# Recognition of a Macrococcus DUF2513 protein by an antibody Fv

The site on this DUF2513 domain-containing protein from Macrococcus posed a problem of mixed chemistry. Its helices and loops set acidic and basic side chains beside aromatic rings and accessible backbone groups. A binder at such a surface must cover nonpolar atoms while compensating polar ones for the water they lose.

Target sequence: MELNRELLIFILQTINLHQSNQLSLEQLKTLTVNQFSNVSEELFISHFNHLSDKCYLTYHNTLEGNDRYIYDLGLTFYGATALRQHISNRQFK

Starting Fv: VH: QVQLQQSGDDLVKPGASVKLSCKASGYNFKSYLMDWIKQRPGQGLEWIGRIDPDLGVLYYNEIFKGKATLTVDISSSTAYIQLSSLSSEDSAVYFCARAEGPYASLGYWGQGTSVTVSS VL: DIQMTQSPASLSASVGETVTITCRTSGDVGDFLAWYQQKQGKSPQLLVYNVDSLADGVPSRFSGSGSVTQYTLKISSLQPEDFGNYYCQHNLNTPSTFGGGTKVEIK

Modelled complex:
Amino acid sequence: MELNRELLIFILQTINLHQSNQLSLEQLKTLTVNQFSNVSEELFISHFNHLSDKCYLTYHNTLEGNDRYIYDLGLTFYGATALRQHISNRQFK
Amino acid sequence: QVQLQQSGDDLVKPGASVKLSCKASGYNFKSYLMDWIKQRPGQGLEWIGRIDPDLGVLYYNEIFKGKATLTVDISSSTAYIQLSSLSSEDSAVYFCARAEGPYASLGYWGQGTSVTVSS
Amino acid sequence: DIQMTQSPASLSASVGETVTITCRTSGDVGDFLAWYQQKQGKSPQLLVYNVDSLADGVPSRFSGSGSVTQYTLKISSLQPEDFGNYYCQHNLNTPSTFGGGTKVEIK
Repeated sequence: MELNRELLIFILQTINLHQSNQLSLEQLKTLTVNQFSNVSEELFISHFNHLSDKCYLTYHNTLEGNDRYIYDLGLTFYGATALRQHISNRQFK
Repeated sequence: QVQLQQSGDDLVKPGASVKLSCKASGYNFKSYLMDWIKQRPGQGLEWIGRIDPDLGVLYYNEIFKGKATLTVDISSSTAYIQLSSLSSEDSAVYFCARAEGPYASLGYWGQGTSVTVSS
Repeated sequence: DIQMTQSPASLSASVGETVTITCRTSGDVGDFLAWYQQKQGKSPQLLVYNVDSLADGVPSRFSGSGSVTQYTLKISSLQPEDFGNYYCQHNLNTPSTFGGGTKVEIK
């Protein structure tokens, strides 16, 4: 799966902006597909997992029947730092 | 299978610089962070820093800023650490380790490279 | 910086005994706590991540627990291959730090 840098940064920014509103994975998915017309659920999930596997994200999850609910999305120290370094690079580019 | 193969041991003079390598295989190099850890003889583990090979983000332990420089070469799936202005305090084993998962645990380690600084 | 204080620094135990290693942190590290085993002359190996989750291939006699600033690694029914050094690590923020280590020796 090829990684899309713009999509990765959008996910980080969206979580950062909504962190205090107890953002869910389903809400994040909705915001993402509304912004990117050609992002499938599979592509979104792969980019979310990529960020999670780098310790950029924090969240809670629970099982309800066979469904896993992911909620209270936020950035770890590392995710916040990655976003800040990206913003700084664009300002001085 | 994930492997981290580190470069061979070095004997170097004080004041010189050395660049150690960590070649990754068995996984997508851009998908995980790489950490570097120092261990002096008979001592514990000391975290040097972390690099994101995809986004280029760098995280340094403050005590290693100016001493250590972390870089990557994506095309060869290799992480590097450069140690500058070497002194006897830099004599140690240096490990690379892949940080993974939501809590950045170090699941895979290189075999270590021994650096000996002698006059 | 968050400091990690391990106790004891060393312990001596017989095969079959249960041992406990404690890691106290100078600040709340939440779930960002891992344990490693290092045998003499070898690289460290991950034992426990997320406080209480065993890494792949780690025997169930190892268990982790704790929260906030006090964390514990327990080795039930100690085996000959369990002798070595043990380290805790936090990954809450920069710098990540390791505990000073605990040497587990055969009695």

Binder residues carry the prefix H: for the heavy chain or L: for the light chain, and target residues have no prefix. Numbering is sequential along each chain and follows no antibody scheme. All structures and binding effects described here were predicted by computation, and none was measured. Each design was compared with the baseline, the best design up to that point.

## Design 1: H:V57T

H:V57, in CDR-H2, rested against A82. Introduced into the starting binder, H:V57T was a predicted setback for binding. The threonine touched Q85 and hydrogen-bonded to it, but the backbone bond from H:L58 to Q85 disappeared, as did contacts of H:G101 and L:F32 with C55. The hydroxyl may have disturbed an existing arrangement at a cost that new contacts elsewhere did not repay.

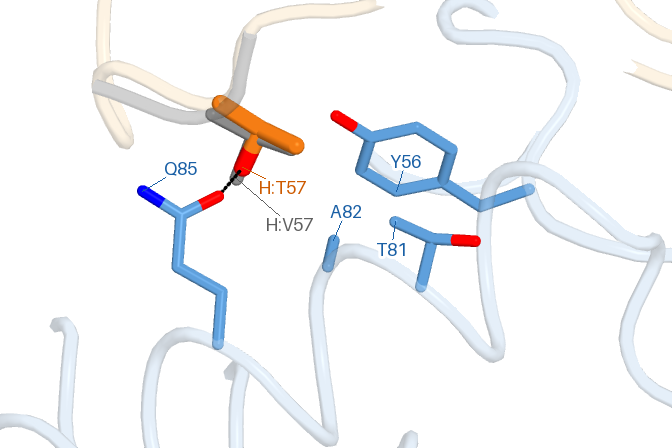
H:V57T beside Y56, T81, A82 and Q85, with the old side chain gray, the new one orange and target residues blue. The close-ups each come from a single predicted structure, whose polar contacts are dashed; the text follows the consensus of the predictions, so the two can differ.

## Design 2: H:A104S

The methyl group of H:A104, in CDR-H3, lay against C55. H:A104S probably left the binder holding the target less tightly, according to the prediction. No reliable pose emerged, so contacts could not explain the loss, although a hydroxyl may be poorly suited to this small nonpolar contact.

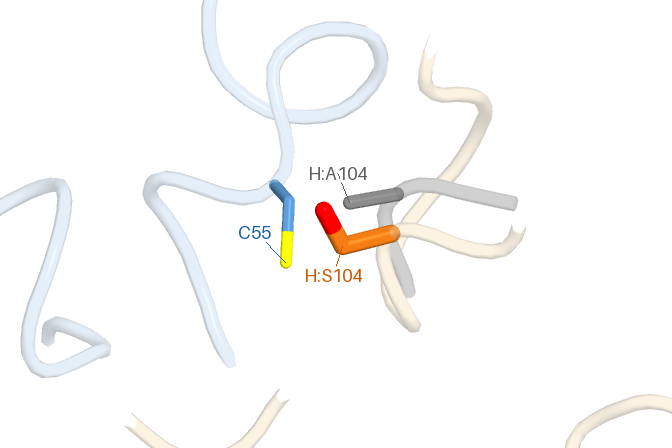
H:A104S beside target C55.

## Design 3: H:E100S

H:E100, in CDR-H3, only grazed D53. The predicted binding outlook for H:E100S was positive, and this design became the baseline. Serine made equally little contact, so no new interaction accounted for the gain. Removing a long, negatively charged side chain near an aspartate plausibly eased repulsion or crowding.

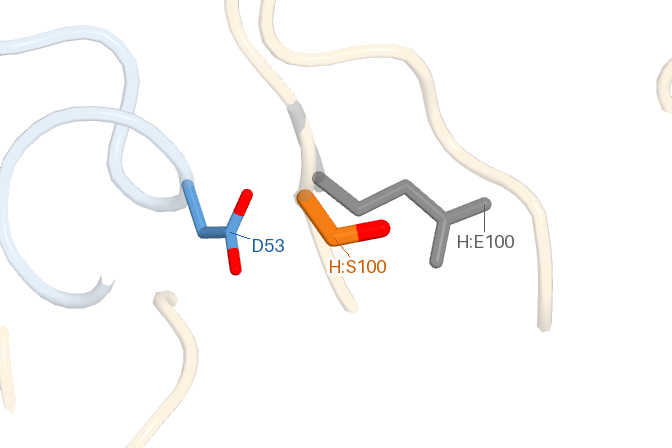
H:E100S beside target D53.

## Design 4: H:L33F

H:L33, in CDR-H1, leaned on K54 and Y56. Introduced into the baseline, H:L33F was a neutral change for predicted binding and was not kept. Phenylalanine covered the same residues, while H:R50 gained a hydrogen bond to Y78 and H:L55 reached Y56. The position seemed to accommodate a larger hydrophobic group without rewarding it.

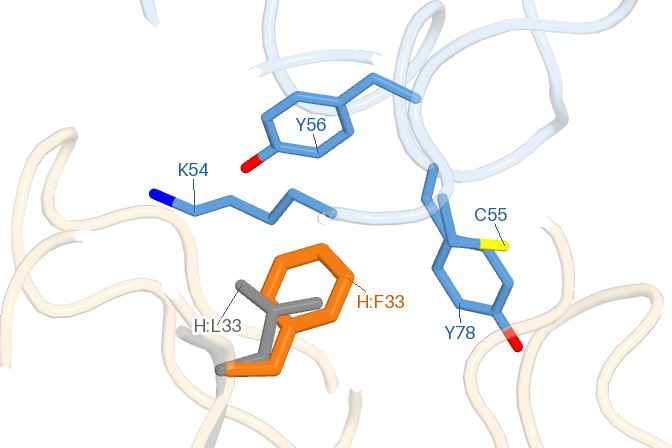
H:L33F among K54, C55, Y56 and Y78.

## Design 5: H:S100N

H:S100 had only marginal contact with D53. H:S100N probably left the modelled binder attached less tightly, so serine stayed. Asparagine also just brushed D53, and although H:Y32 gained contact with that residue, H:G101 lost its backbone hydrogen bond to C55. Since both glutamate and uncharged asparagine fared worse than serine, small size appeared to matter here, beyond any effect of charge.

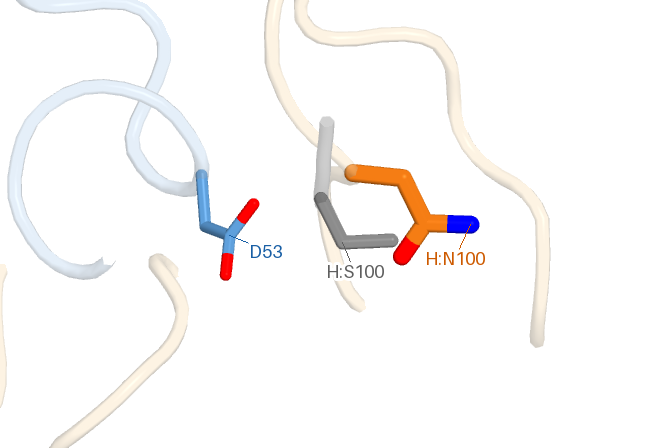
H:S100N beside target D53.

## Design 6: H:P102R

H:P102, in CDR-H3, skimmed S52 and C55. The predicted binding outlook for H:P102R was strongly positive, and the edit joined H:E100S in the baseline. Arginine lay against target Y59 and hydrogen-bonded to its backbone. Its long chain, tipped with hydrogen-bond donors, probably helped by reaching a loop residue that proline could not. Freeing the binder's backbone from the proline ring may also have contributed.

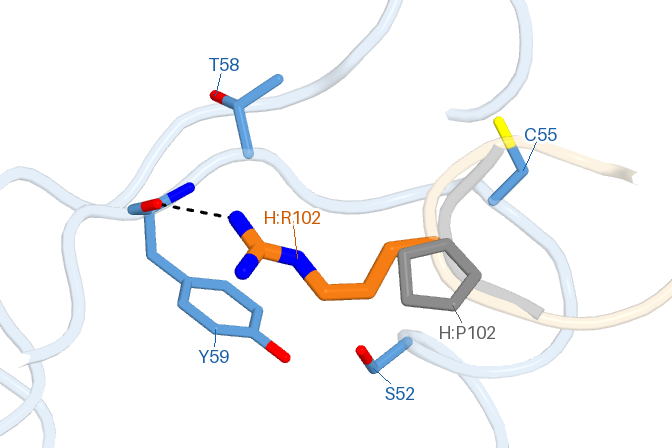
H:P102R with target S52, C55, T58 and Y59.

## Design 7: H:D54N

In the baseline, H:D54 of CDR-H2 engaged R5 through a salt bridge and a backbone hydrogen bond. Introduced here, H:D54N was a large setback for predicted binding. Asparagine preserved the backbone bond but lost the salt bridge, and new contacts to Q85 and Y56 elsewhere did not compensate. Because the two side chains are nearly identical in shape, the result pointed to the negative charge as the valuable feature.

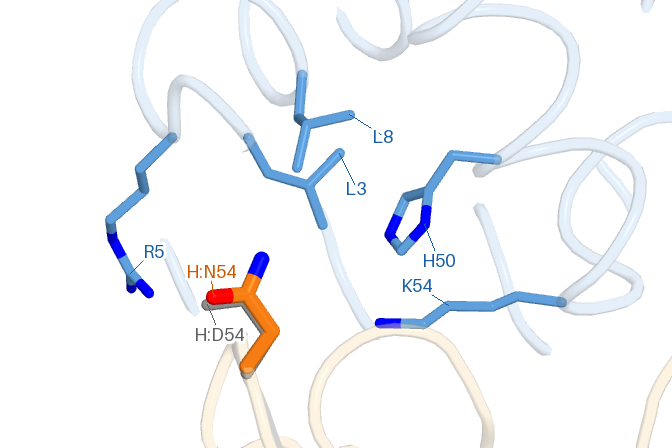
H:D54N with L3, R5, L8, H50 and K54 of the target.

## Design 8: H:S31L + H:V57A + L:L92G

H:S31, in CDR-H1, lightly touched target H50 and K54, H:V57 sat against A82, and L:L92, in CDR-L3, grazed F77 and Y78. Together, the edits probably left the modelled binder holding on more tightly, and all were carried forward.

H:L31 settled against target L3 and H50, H:A57 still met A82, and L:G92 remained at the fringe of F77. H:K30 and H:D54 also reached target L3, the former giving up its backbone bond to K54, while L:T94 moved from F77 to Y78. Added nonpolar burial around target L3 was a plausible cause, but no edit was tested alone.

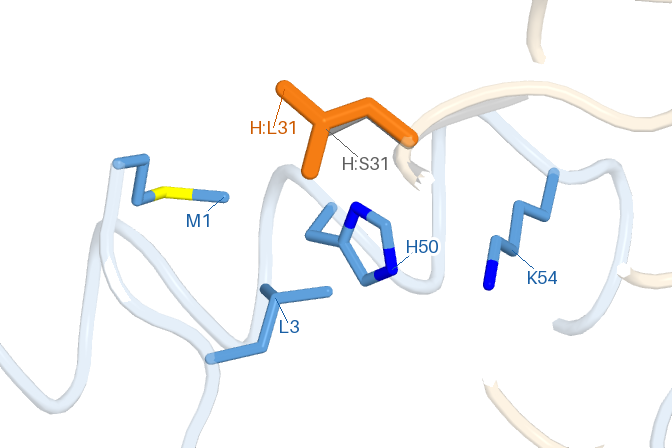
H:S31L with target M1, L3, H50 and K54.

## Design 9: H:Y32R + H:L58I + L:F32V

H:Y32 brushed D53 and K54, the backbone of H:L58 bonded to Q85, and L:F32, in CDR-L1, covered C55 and T76. The predicted binding outlook for the combination was strongly negative. H:I58 kept the backbone bond, but L:V32 scarcely reached C55, and H:R32 only grazed target H50. CDR-H1 lost packing and H:K30 came close to the like-charged R5, although CDR-H3 gained backbone bonds to D53. Either the loss of the light-chain ring or the disturbance of CDR-H1 could have been responsible.

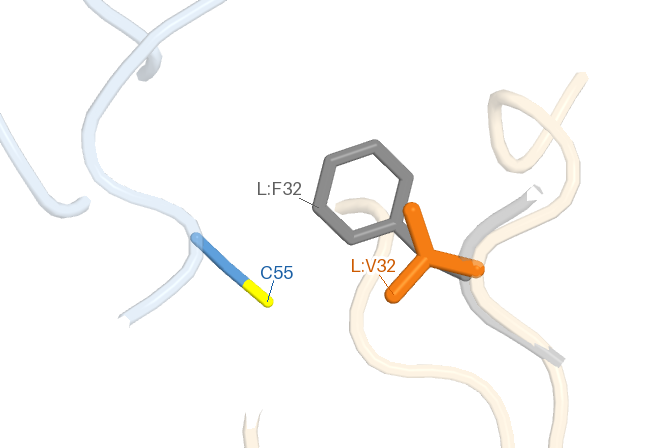
L:F32V beside C55, with the old binder laid onto the new pose.

## Design 10: H:D52W + H:R102V + H:Y103L

H:D52, in CDR-H2, formed a salt bridge with K54 and a hydrogen bond to Y56. In CDR-H3, H:R102 held target Y59 and H:Y103 skimmed C55. Introduced together, the edits were a severe setback for predicted binding. The binder could not be placed with confidence, leaving its new contacts unknown. Replacing charged anchors with hydrophobic side chains was a likely liability, though the individual effects could not be separated.

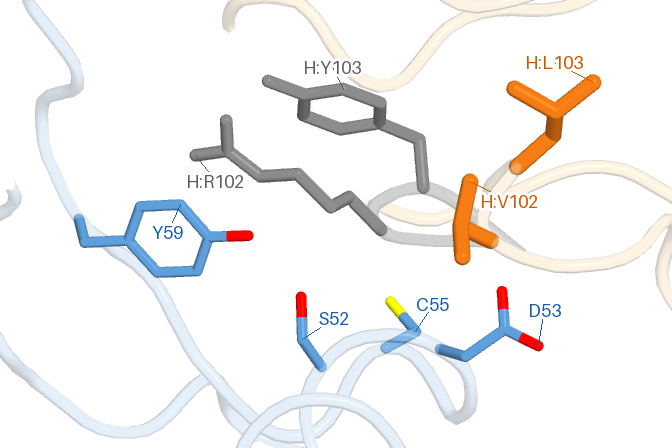
H:R102V + H:Y103L near target S52, D53, C55 and Y59, with the variant laid onto the earlier design's pose.

## Design 11: H:Y59K + H:G101N + L:G92N

H:Y59, in CDR-H2, lay against Y78 and T81 and hydrogen-bonded to Y56 and the Y78 backbone. H:G101 paired its backbone with those of D53 and C55, while L:G92 hardly met F77. The combined edits probably left the modelled binder attached far less tightly. With no dependable pose, the cause remained conjectural. Lysine cannot reproduce a tyrosine's flat face, and a side chain at H:101 might obstruct the close approach of the backbones.

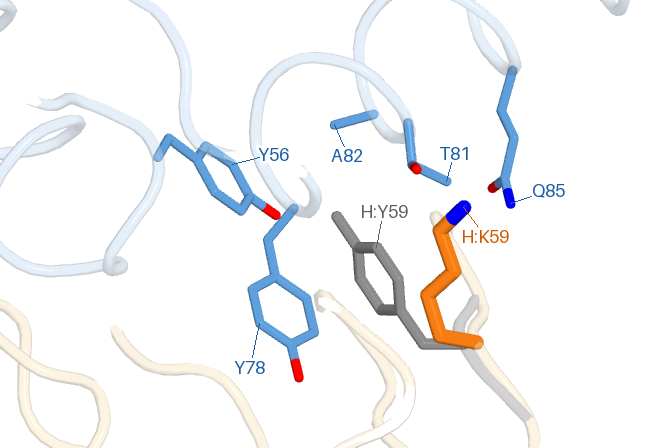
H:Y59K near Y56, Y78, T81, A82 and Q85, with the variant laid onto the earlier design's pose.

## Design 12: H:L33Y + H:R50M + L:S96F

H:L33 contacted K54 and Y56, H:R50 of CDR-H2 rested on Y78, and L:S96 of CDR-L3 bonded to Y78 through its backbone. The computed binding outlook for this set was strongly negative. The pose shifted, placing H:Y33 on Y78, L:F96 on F77 and H:M50 on both, while H:L31 lost target L3 and H50. The new side chains may have favored the aromatic patch at the expense of the fit elsewhere.

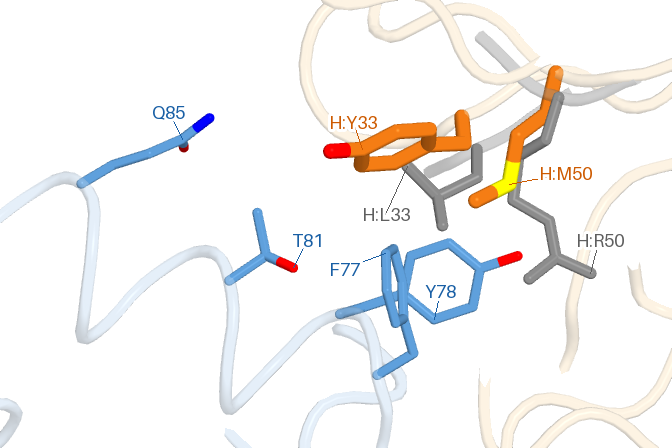
H:L33Y + H:R50M near F77, Y78, T81 and Q85, with the old binder laid onto the new pose.

## Design 13: H:Y103D

H:Y103 made only glancing contact with C55. Introduced alone, H:Y103D was predicted to be neutral for binding, and tyrosine was retained. Aspartate was just as peripheral. Elsewhere, L:N91 engaged Y78 and H:L33 lost Y56. Tolerance of so different a residue suggested that this side chain contributed little to recognition.

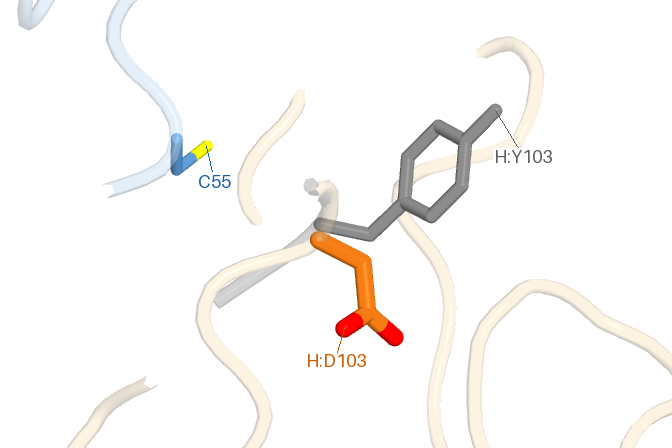
H:Y103D beside target C55.

## Design 14: H:L33V + H:S100D + L:N93V

H:L33 lay on K54 and Y56, and H:S100 bordered D53. L:N93, in CDR-L3, pressed against F77 and made a backbone hydrogen bond to Y78. By prediction, the edits probably left the binder holding the target much less tightly. H:V33 no longer reached Y56, H:D100 put a carboxylate back near D53, and L:V93 merely brushed F77 and Y78. L:T94 and L:S96 also released Y78. Lost contacts and renewed repulsion may both have contributed.

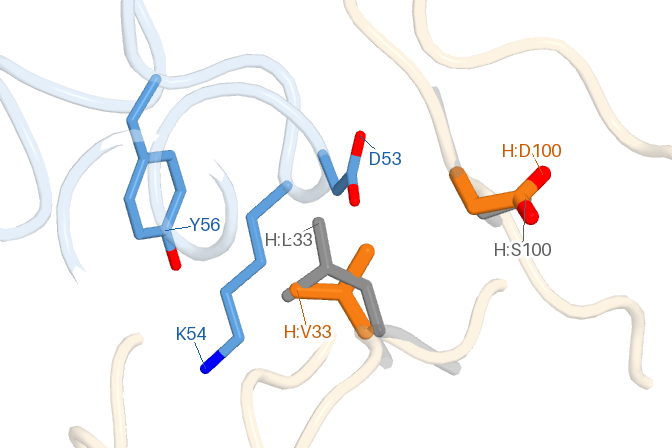
H:L33V + H:S100D with D53, K54 and Y56.

## Design 15: H:K30N

H:K30, in CDR-H1, rested against target L3. The predicted binding outlook for H:K30N was neutral, and the baseline stood. Asparagine gave up that contact and made a backbone hydrogen bond to K54, apparently an even exchange.

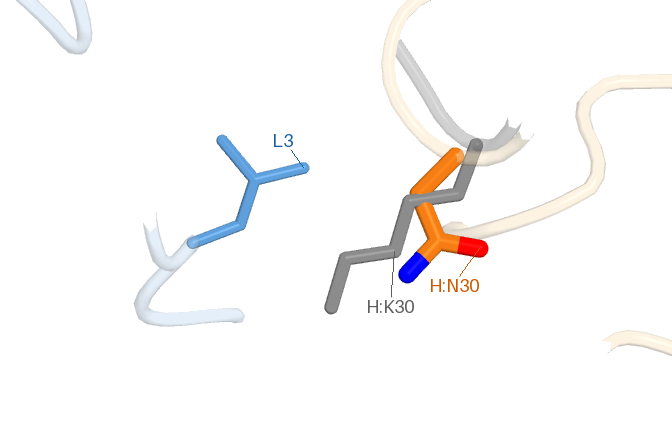
H:K30N beside target L3.

## The resulting binder

Design 8 was the best overall, with far better predicted binding than the starting Fv and a confidently modelled interface. It carried H:S31L + H:V57A + H:E100S + H:P102R + L:L92G.

Final Fv: VH: QVQLQQSGDDLVKPGASVKLSCKASGYNFKLYLMDWIKQRPGQGLEWIGRIDPDLGALYYNEIFKGKATLTVDISSSTAYIQLSSLSSEDSAVYFCARASGRYASLGYWGQGTSVTVSS VL: DIQMTQSPASLSASVGETVTITCRTSGDVGDFLAWYQQKQGKSPQLLVYNVDSLADGVPSRFSGSGSVTQYTLKISSLQPEDFGNYYCQHNGNTPSTFGGGTKVEIK

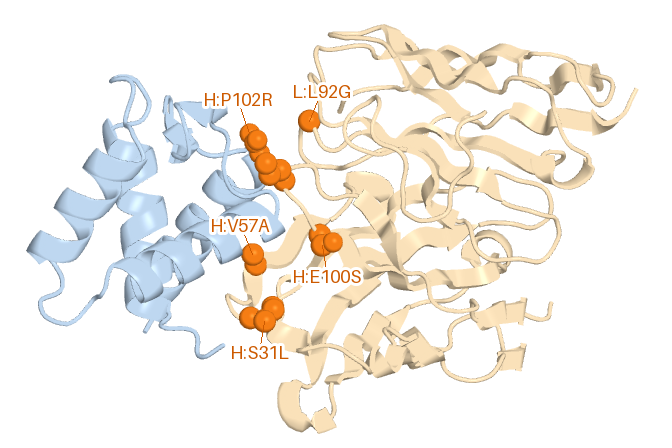
The final complex, with the target pale blue, the binder pale orange and side chains that differ from the start shown as orange spheres.

## What the target wanted from a binder

The predictions most clearly favored a carboxylate at H:54 facing R5, an arginine at H:102 reaching target Y59, and a small, uncharged residue at H:100 near D53. They also preferred nonpolar side chains to hydroxyl-bearing ones at H:57 against A82 and at H:104 against C55. Leucine and phenylalanine served about equally at H:33, and H:30 and H:103 each tolerated the single edit tried.

Combined edits gave less certain support to leucine at H:31 against target L3 and H50, aspartate at H:52 for K54 and Y56, aromatic rings at H:59 and L:32, and glycine at H:101 for backbone pairing. The same held for the CDR-L3 contacts with F77 and Y78.

The predictions argued against neutralizing the partner of R5 or enlarging H:100 and, more tentatively, against removing well-seated rings or crowding the patch around F77 and Y78. They favored extending the interface while keeping its salt bridges and backbone pairing in place.